# Side-chain changes in a nanobody against a germin-like protein

The target is a germin-like protein from Pentapetalae.

Target sequence: MNGKFCKDPKLVTPNDFSFEGLHIPKNTSNPIGFTVTPVNVEQLPGLNTLGISMVRFDYAPNGLNPPHTHPRGTEIQVVLEGTLNVGFVTSFPDNRLFSKVLNKGDVFVFPIGLVHFQNNVGGTHVVAIASLSS

Starting nanobody, numbered sequentially: QVQLQESGGGLVQAGGSLRLSCAASGSDFSDDTMGWYRQAPGKQREFVAISLLTLKMYAGSVKGRFTISRDNAKNTVYLQMNSLEPEDTAVYYCNVGEDYVHYWGQGTQVTVSA

This is the structural model for those sequences.
Amino acid sequence: MNGKFCKDPKLVTPNDFSFEGLHIPKNTSNPIGFTVTPVNVEQLPGLNTLGISMVRFDYAPNGLNPPHTHPRGTEIQVVLEGTLNVGFVTSFPDNRLFSKVLNKGDVFVFPIGLVHFQNNVGGTHVVAIASLSS
Amino acid sequence: QVQLQESGGGLVQAGGSLRLSCAASGSDFSDDTMGWYRQAPGKQREFVAISLLTLKMYAGSVKGRFTISRDNAKNTVYLQMNSLEPEDTAVYYCNVGEDYVHYWGQGTQVTVSA
């Protein structure tokens, strides 16, 4: 009944459109050295049917969001703290690697459906924020 | 059920080489990320090498010395470790992952003596 946001329009409040605490880091003491703080419709009901979401990423030194795909969305990411190696591989048959080392304030786009990754190659903690289409 | 079995670890002198193997069962992983992590005593587990399709990634500390490869017919991933240093001493874990799900082997000890 309440799969996604289905609230009666008359009962909608500003709180349905806000999420607090994205500045709070998650612990990266895990085998991957990487954690995600999602802000999708589960955390922010007002996003229902709007086609976007946001995530915070935390990377310990040598932390890695390993190669993966998101078949339904393009991701745009900004580095807020530290230095992050990012990239994607284009579709078969070309299979070209597009990669770059991002510093604080640098932005990168991960096109829909392509294999991509992010890796903290620096010696300090990295914080990045990304928005995804969905 | 997914199972990962590592082998090939051991004791080697600095400058030596070892080849690790990880045989996977319970599914065909040809299109999945496979790789290697390691954990030294008192340290967190860290990324070593990962392979997905044509992409290969290495930790900076091992780039140029370690080579990841796969034999999809045998559902097996390998780590060739050359020019080993005492700092490479660790338990090496095989990993298979898709999105947020990670499968781990039990690990194989690599010890590099000075």

All structures and outcomes here are computed predictions, not laboratory measurements.

## Step 1: L55R

The binder's L55, in CDR2, rests against target P67, V89 and F117. The predicted verdict on L55R is an impaired binder. The variant finds no reliable placement on the target, probably because a charged side chain suits this nonpolar patch poorly. The starting design remains the baseline.

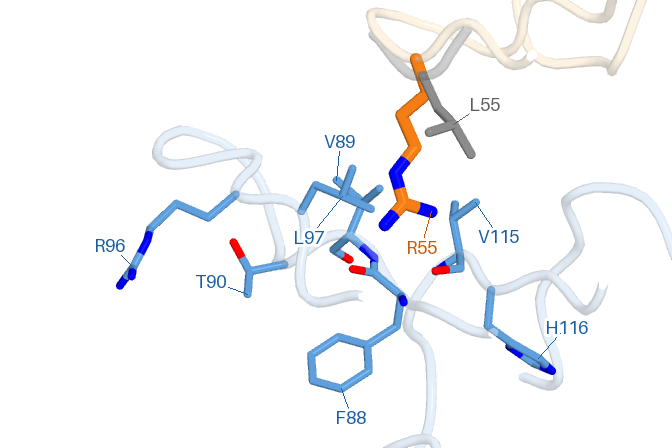
L55R overlaid on the earlier pose near target V89, L97 and V115, with the old side chain gray, the new one orange and target residues blue. Here and below, any dashes link polar atoms that lie close in one sampled model; the description keeps to bonds found in a majority of the models.

## Step 2: T33S + L53R

The binder's T33, in CDR1, hydrogen-bonds to the backbone of target P67, while its L53, in CDR2, grazes target V115. With T33S + L53R, the predicted hold is far stronger, and this becomes the baseline.

S33 keeps the hydrogen bond. R53 adds one to the backbone of target G113 and lies against V115, which binder L55 now reaches too. Arginine's long reach and polar tip may explain the gain, but neither change is tested alone.

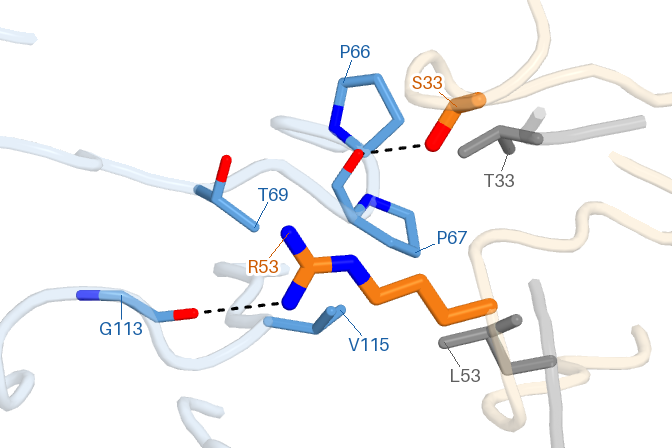
T33S + L53R beside target P67, G113 and V115.

## Step 3: L55I

The binder's L55 now contacts target P67, V89, V115 and F117. L55I is predicted to bind worse, so leucine stays. Isoleucine touches the same residues, leaving the loss unexplained by contacts; branching closer to the backbone may make it fit less comfortably.

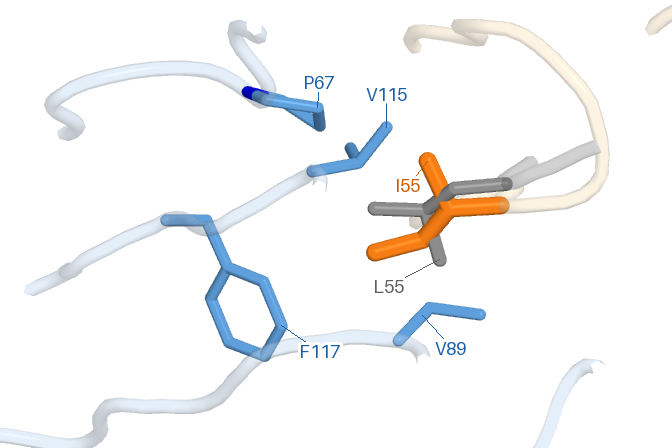
L55I among target P67, V89, V115 and F117.

## Step 4: L55R

Arginine again replaces binder L55, this time in the newer baseline, where leucine covers target P67, V89, V115 and F117. The change greatly weakens predicted binding and is dropped. Again no dependable pose emerges, consistent with the cost of burying a charge among nonpolar groups.

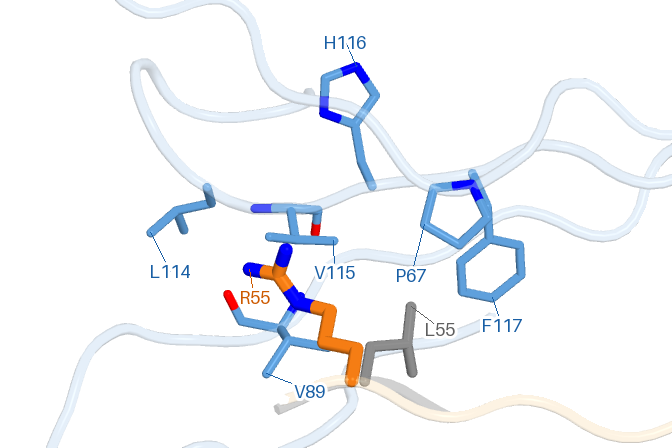
L55R overlaid on the earlier pose, near target P67, V89, V115 and F117.

## Step 5: L55F

Phenylalanine replaces binder L55 against target P67, V89, V115 and F117. This variant is expected to bind more strongly and becomes the baseline. F55 keeps those partners, although binder T54 loses its contact with target N95. A broad aromatic ring plausibly fills the patch better than leucine or isoleucine.

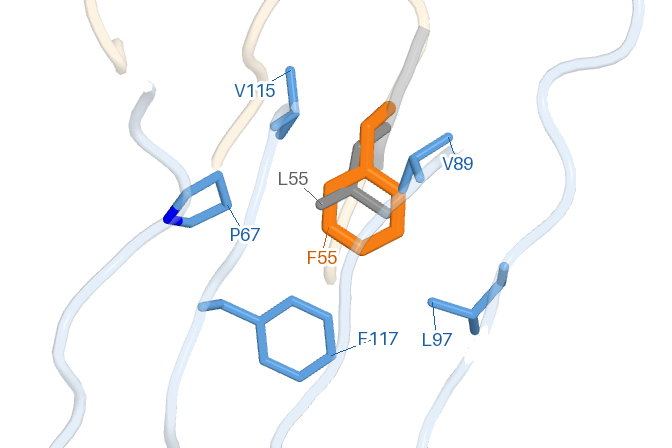
L55F with target P67, V89, L97, V115 and F117.

## Step 6: Y100M

The binder's Y100, in CDR3, nestles against target F34, V36 and F57. Introducing Y100M leaves predicted binding about the same, and the baseline keeps tyrosine. Methionine retains only V36, which suggests that the ring's other contacts are dispensable or that a flexible nonpolar chain compensates for them.

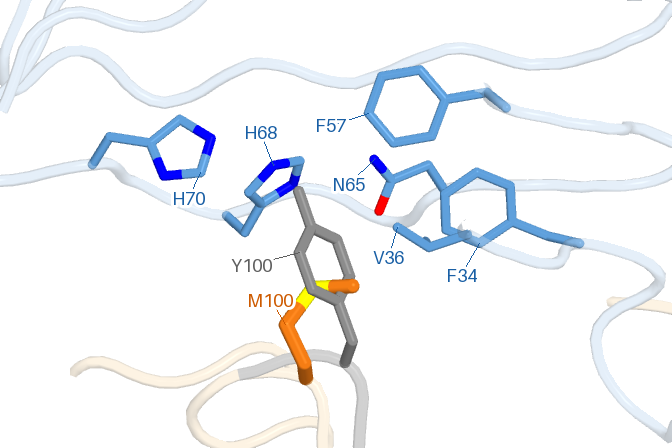
Y100M near target F34, V36 and F57.

## Step 7: R53I + Y100L

The binder's R53 bonds to the backbone of target G113 and touches V115; its Y100 meets target F34, V36 and F57. R53I + Y100L yields a poorer predicted binder and is set aside.

I53 cannot make the side-chain hydrogen bond and only brushes V115, while L100 makes no lasting contact. Either loss could be responsible.

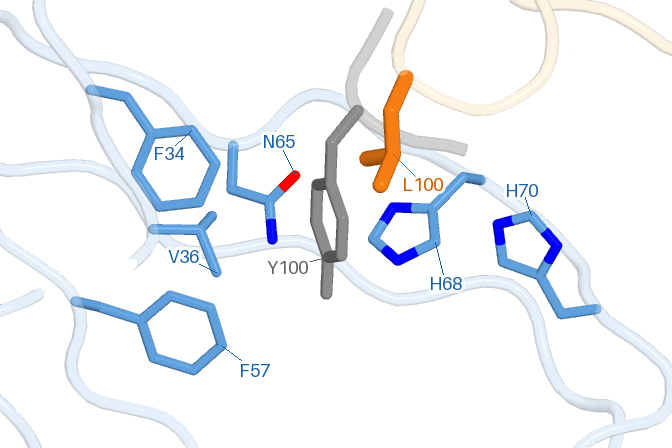
Y100L near target F34, V36 and F57.

## Step 8: L52P + F55S

In CDR2, binder L52 touches target P67, H68 and V115, and binder F55 covers target P67, V89, V115 and F117. With L52P + F55S, the modelled hold is far weaker, so the baseline stands.

The variant has no convincing pose. Proline may distort the loop and serine removes much nonpolar surface, but their effects cannot be separated.

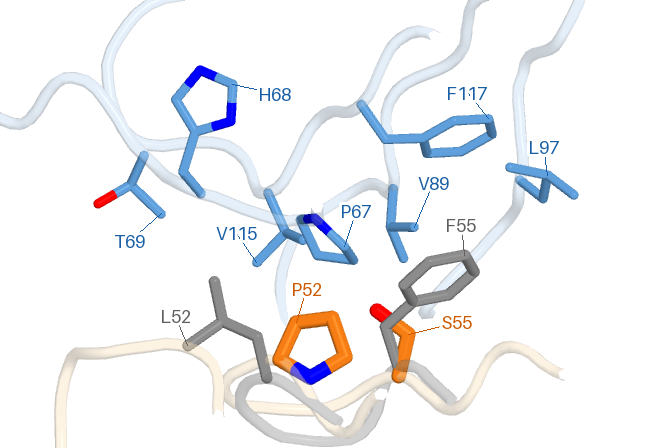
L52P + F55S overlaid on the earlier pose, near target P67, H68, V115 and F117.

## Step 9: G97Y

The binder's G97, in CDR3, has no side chain and no persistent target contact. G97Y is predicted to bind better and becomes the baseline.

Y97 hydrogen-bonds to target N65 and leans on P66 and H68. Filling this unused space apparently outweighs two lost contacts, binder M57 with target N119 and binder W104 with target P31.

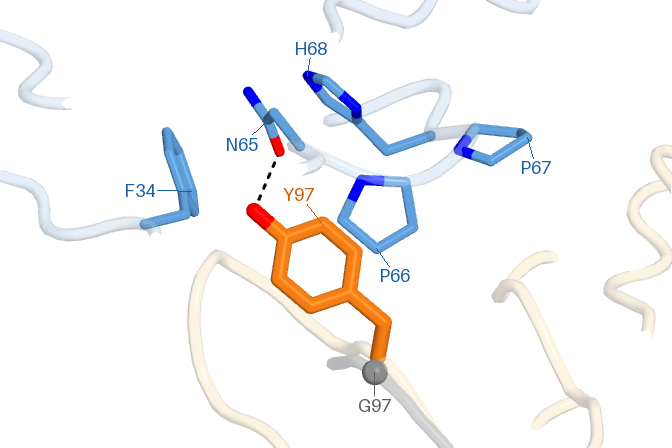
G97Y beside target N65, P66 and H68.

## Step 10: S33R + R53K

The binder's S33 and R53 hydrogen-bond to the target backbone at P67 and G113 respectively, and R53 also touches V115. S33R + R53K sharply weakens predicted binding and is discarded.

No trustworthy pose results. Arginine may crowd the space that accommodates serine or threonine, or lysine may fail to reproduce R53's hydrogen bond despite sharing its charge.

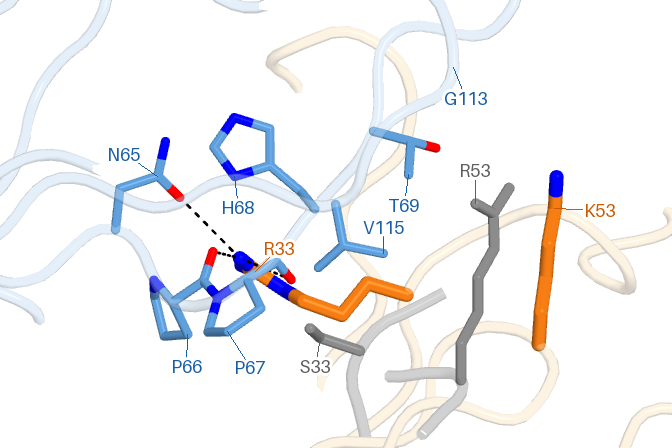
S33R + R53K near target P67, G113 and V115.

## Step 11: V101T

The binder's V101, in CDR3, does not consistently touch the target. V101T is expected to bind on par with the baseline, which keeps valine. The similarly sized threonine also stays clear, so its hydroxyl presumably has nothing on the target to engage.

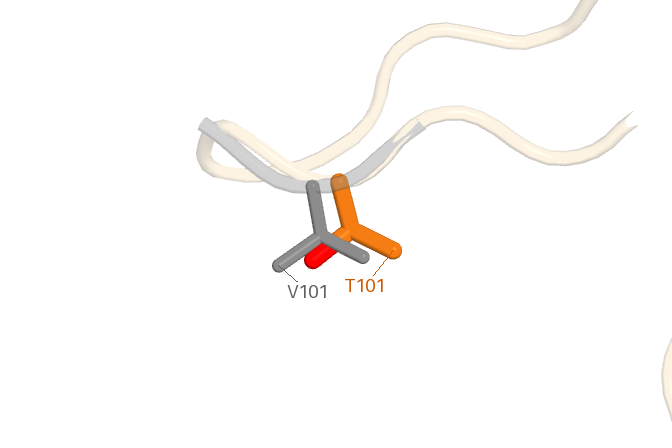
V101T, with no target residue close enough to be drawn.

## Step 12: D99N

The binder's D99, also in CDR3, has no stable target partner. D99N preserves predicted binding at about the same level and is not carried forward. Asparagine finds no partner either, suggesting that the negative charge here matters little.

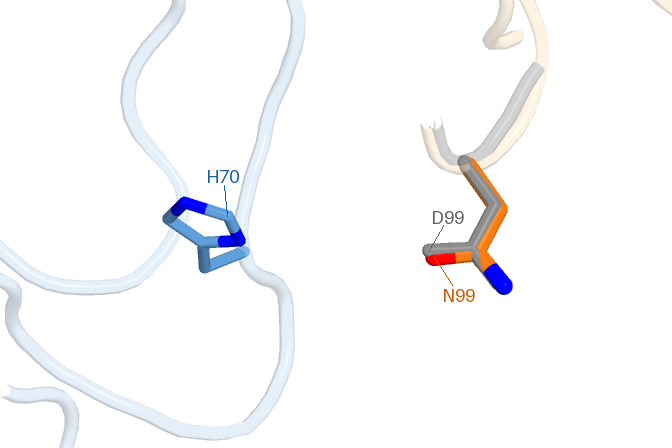
D99N near target H70.

## Step 13: N95I + V101T

Neither N95 nor V101 in the binder's CDR3 makes sustained contact with the target. The predicted verdict on N95I + V101T is an improved binder, and both changes enter the baseline.

I95 lightly touches target I32, while T101 remains out of contact. Binder I50, F55 and W104 gain contacts with target P66, L97 and P31 respectively, and binder H102 loses target P66. Since V101T alone was neutral, N95I is the likelier cause, perhaps by subtly reseating the binder, though the two could cooperate.

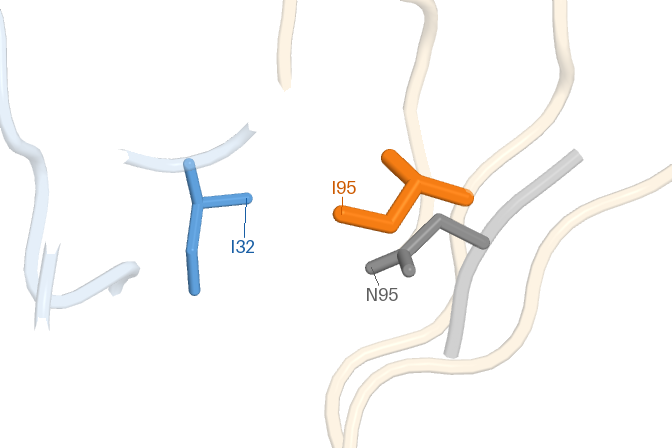
N95I beside target I32.

## Step 14: I95R + Y100R

The binder's I95 skims target I32, and its Y100 lies against target F34, V36 and F57. With I95R + Y100R, the predicted hold is much weaker, and the baseline is retained.

R95 reaches target P66, but R100 has no regular contact. Binder M57 regains target N119, yet binder I50 and Y97 lose P66, and Y97 loses its hydrogen bond to target N65. Bulky charges beside nonpolar surfaces seem to unsettle their neighbors, though neither arginine can be singled out.

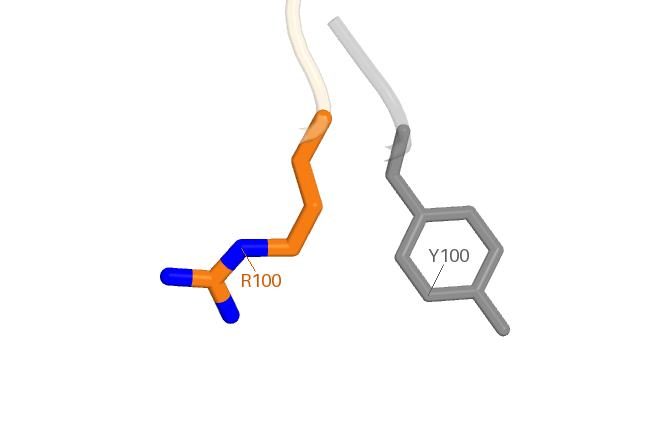
Y100R, with the old binder overlaid on the new pose and no target residue close enough to be drawn.

## Step 15: Y97K

The binder's Y97 hydrogen-bonds to target N65 and contacts P66 and H68. Y97K is predicted to bind worse, so tyrosine stays. Lysine keeps all these contacts, which therefore do not explain the decline. A rigid, uncharged ring may simply fit better than a flexible, charged chain.

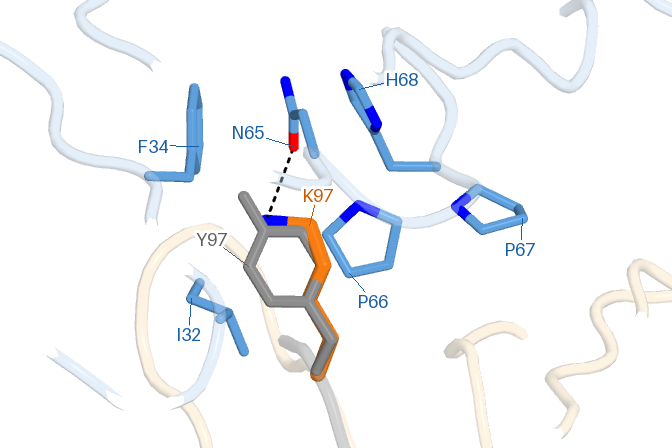
Y97K beside target N65, P66 and H68.

## Step 16: T54G

The binder's T54, in CDR2, makes only glancing contact with target N95. T54G leaves predicted binding essentially as it is, and the baseline keeps threonine. Glycine gives up that contact, suggesting that it contributes little.

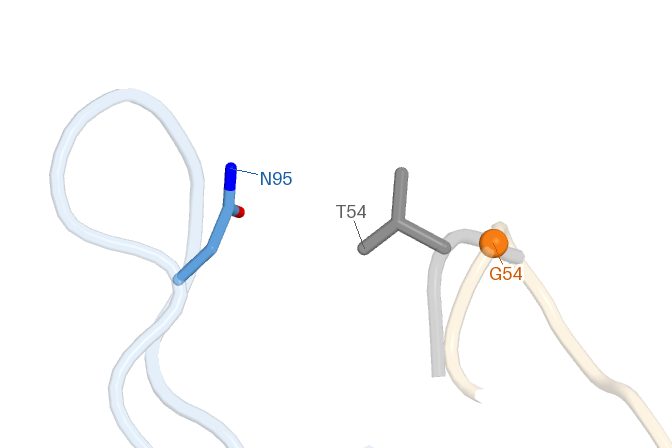
T54G near target N95.

## Step 17: S33L + H102T

The binder's S33 hydrogen-bonds to the backbone of target P67, and its H102, in CDR3, rests against target I32. S33L + H102T is expected to bind far more weakly and is not kept.

The variant cannot be placed with confidence. Leucine is larger than serine and lacks its hydroxyl, while threonine may fall short of I32. Crowding at position 33 would also fit step 10, but both steps include a second change.

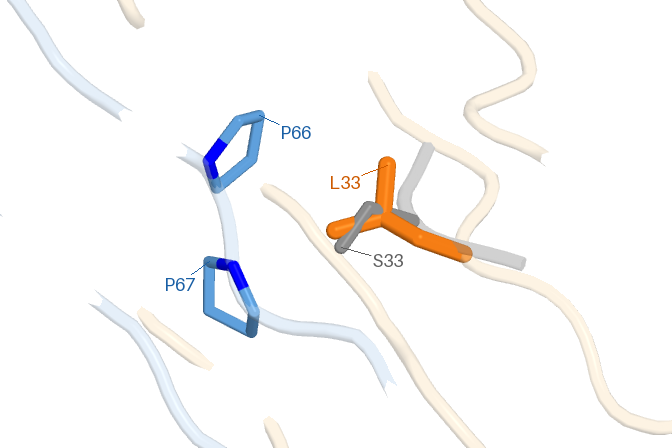
S33L near target P66 and P67.

## Step 18: F55D

The binder's F55 spans target P67, V89, L97, V115 and F117. Introducing F55D greatly loosens predicted binding, so phenylalanine stays.

D55 retains only V115, which binder R53 no longer touches. Binder Y100 gains a hydrogen bond to target H70, evidently too little to compensate. A short, charged side chain probably leaves the nonpolar patch poorly covered.

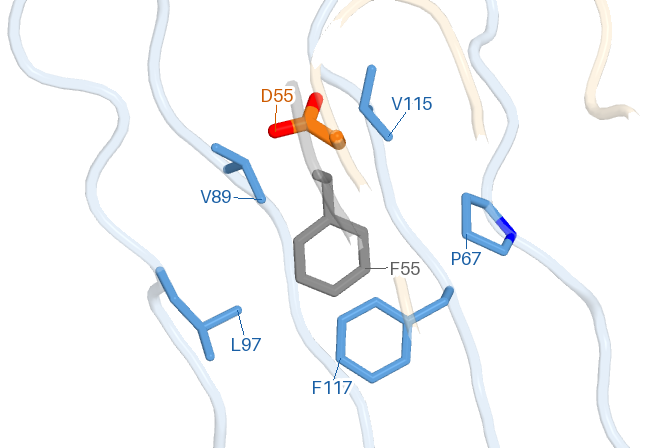
F55D among target P67, V89, L97, V115 and F117.

## What this target wants from a binder

The best design comes from step 13 and carries T33S + L53R + L55F + N95I + G97Y + V101T. It has a confidently modelled interface and is predicted to bind far better than the starting nanobody.

Final sequence: QVQLQESGGGLVQAGGSLRLSCAASGSDFSDDSMGWYRQAPGKQREFVAISLRTFKMYAGSVKGRFTISRDNAKNTVYLQMNSLEPEDTAVYYCIVYEDYTHYWGQGTQVTVSA

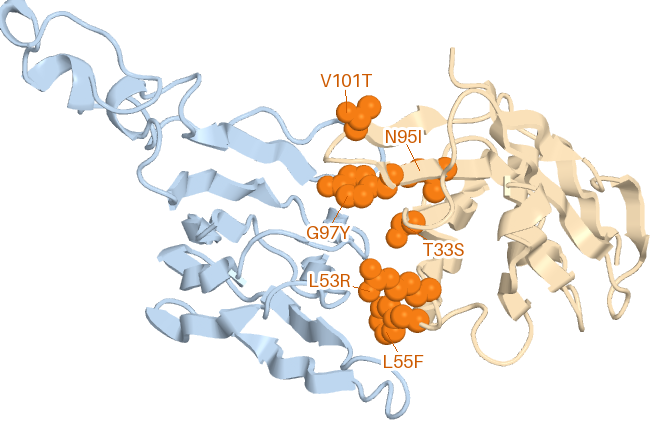
The final complex, with the target pale blue, the binder pale orange and the side chains that differ from the start as orange spheres.

The predictions favor nonpolar coverage around target P67, V89, L97, V115 and F117. Phenylalanine does best of the residues tried at binder position 55, with I50, L52 and M57 also surrounding P67. Tyrosine is preferred at binder position 97, against target N65, P66 and H68.

With less certainty, because the changes came in pairs, they favor a small hydroxyl side chain at binder position 33 and arginine at 53, both bonding to the target backbone, and isoleucine at 95. Binder Y100 covers target F34, V36 and F57, though methionine serves about as well. Framework Y37, R45, F47 and W104 contact target P31, I32 and L64 but were never varied. Binder positions 54, 99 and 101 tolerate the changes tried.

The predictions argue against either charge or isoleucine at binder position 55, and against lysine at 97. They more tentatively discourage bulk at 33, proline at 52 and paired arginines at 95 and 100.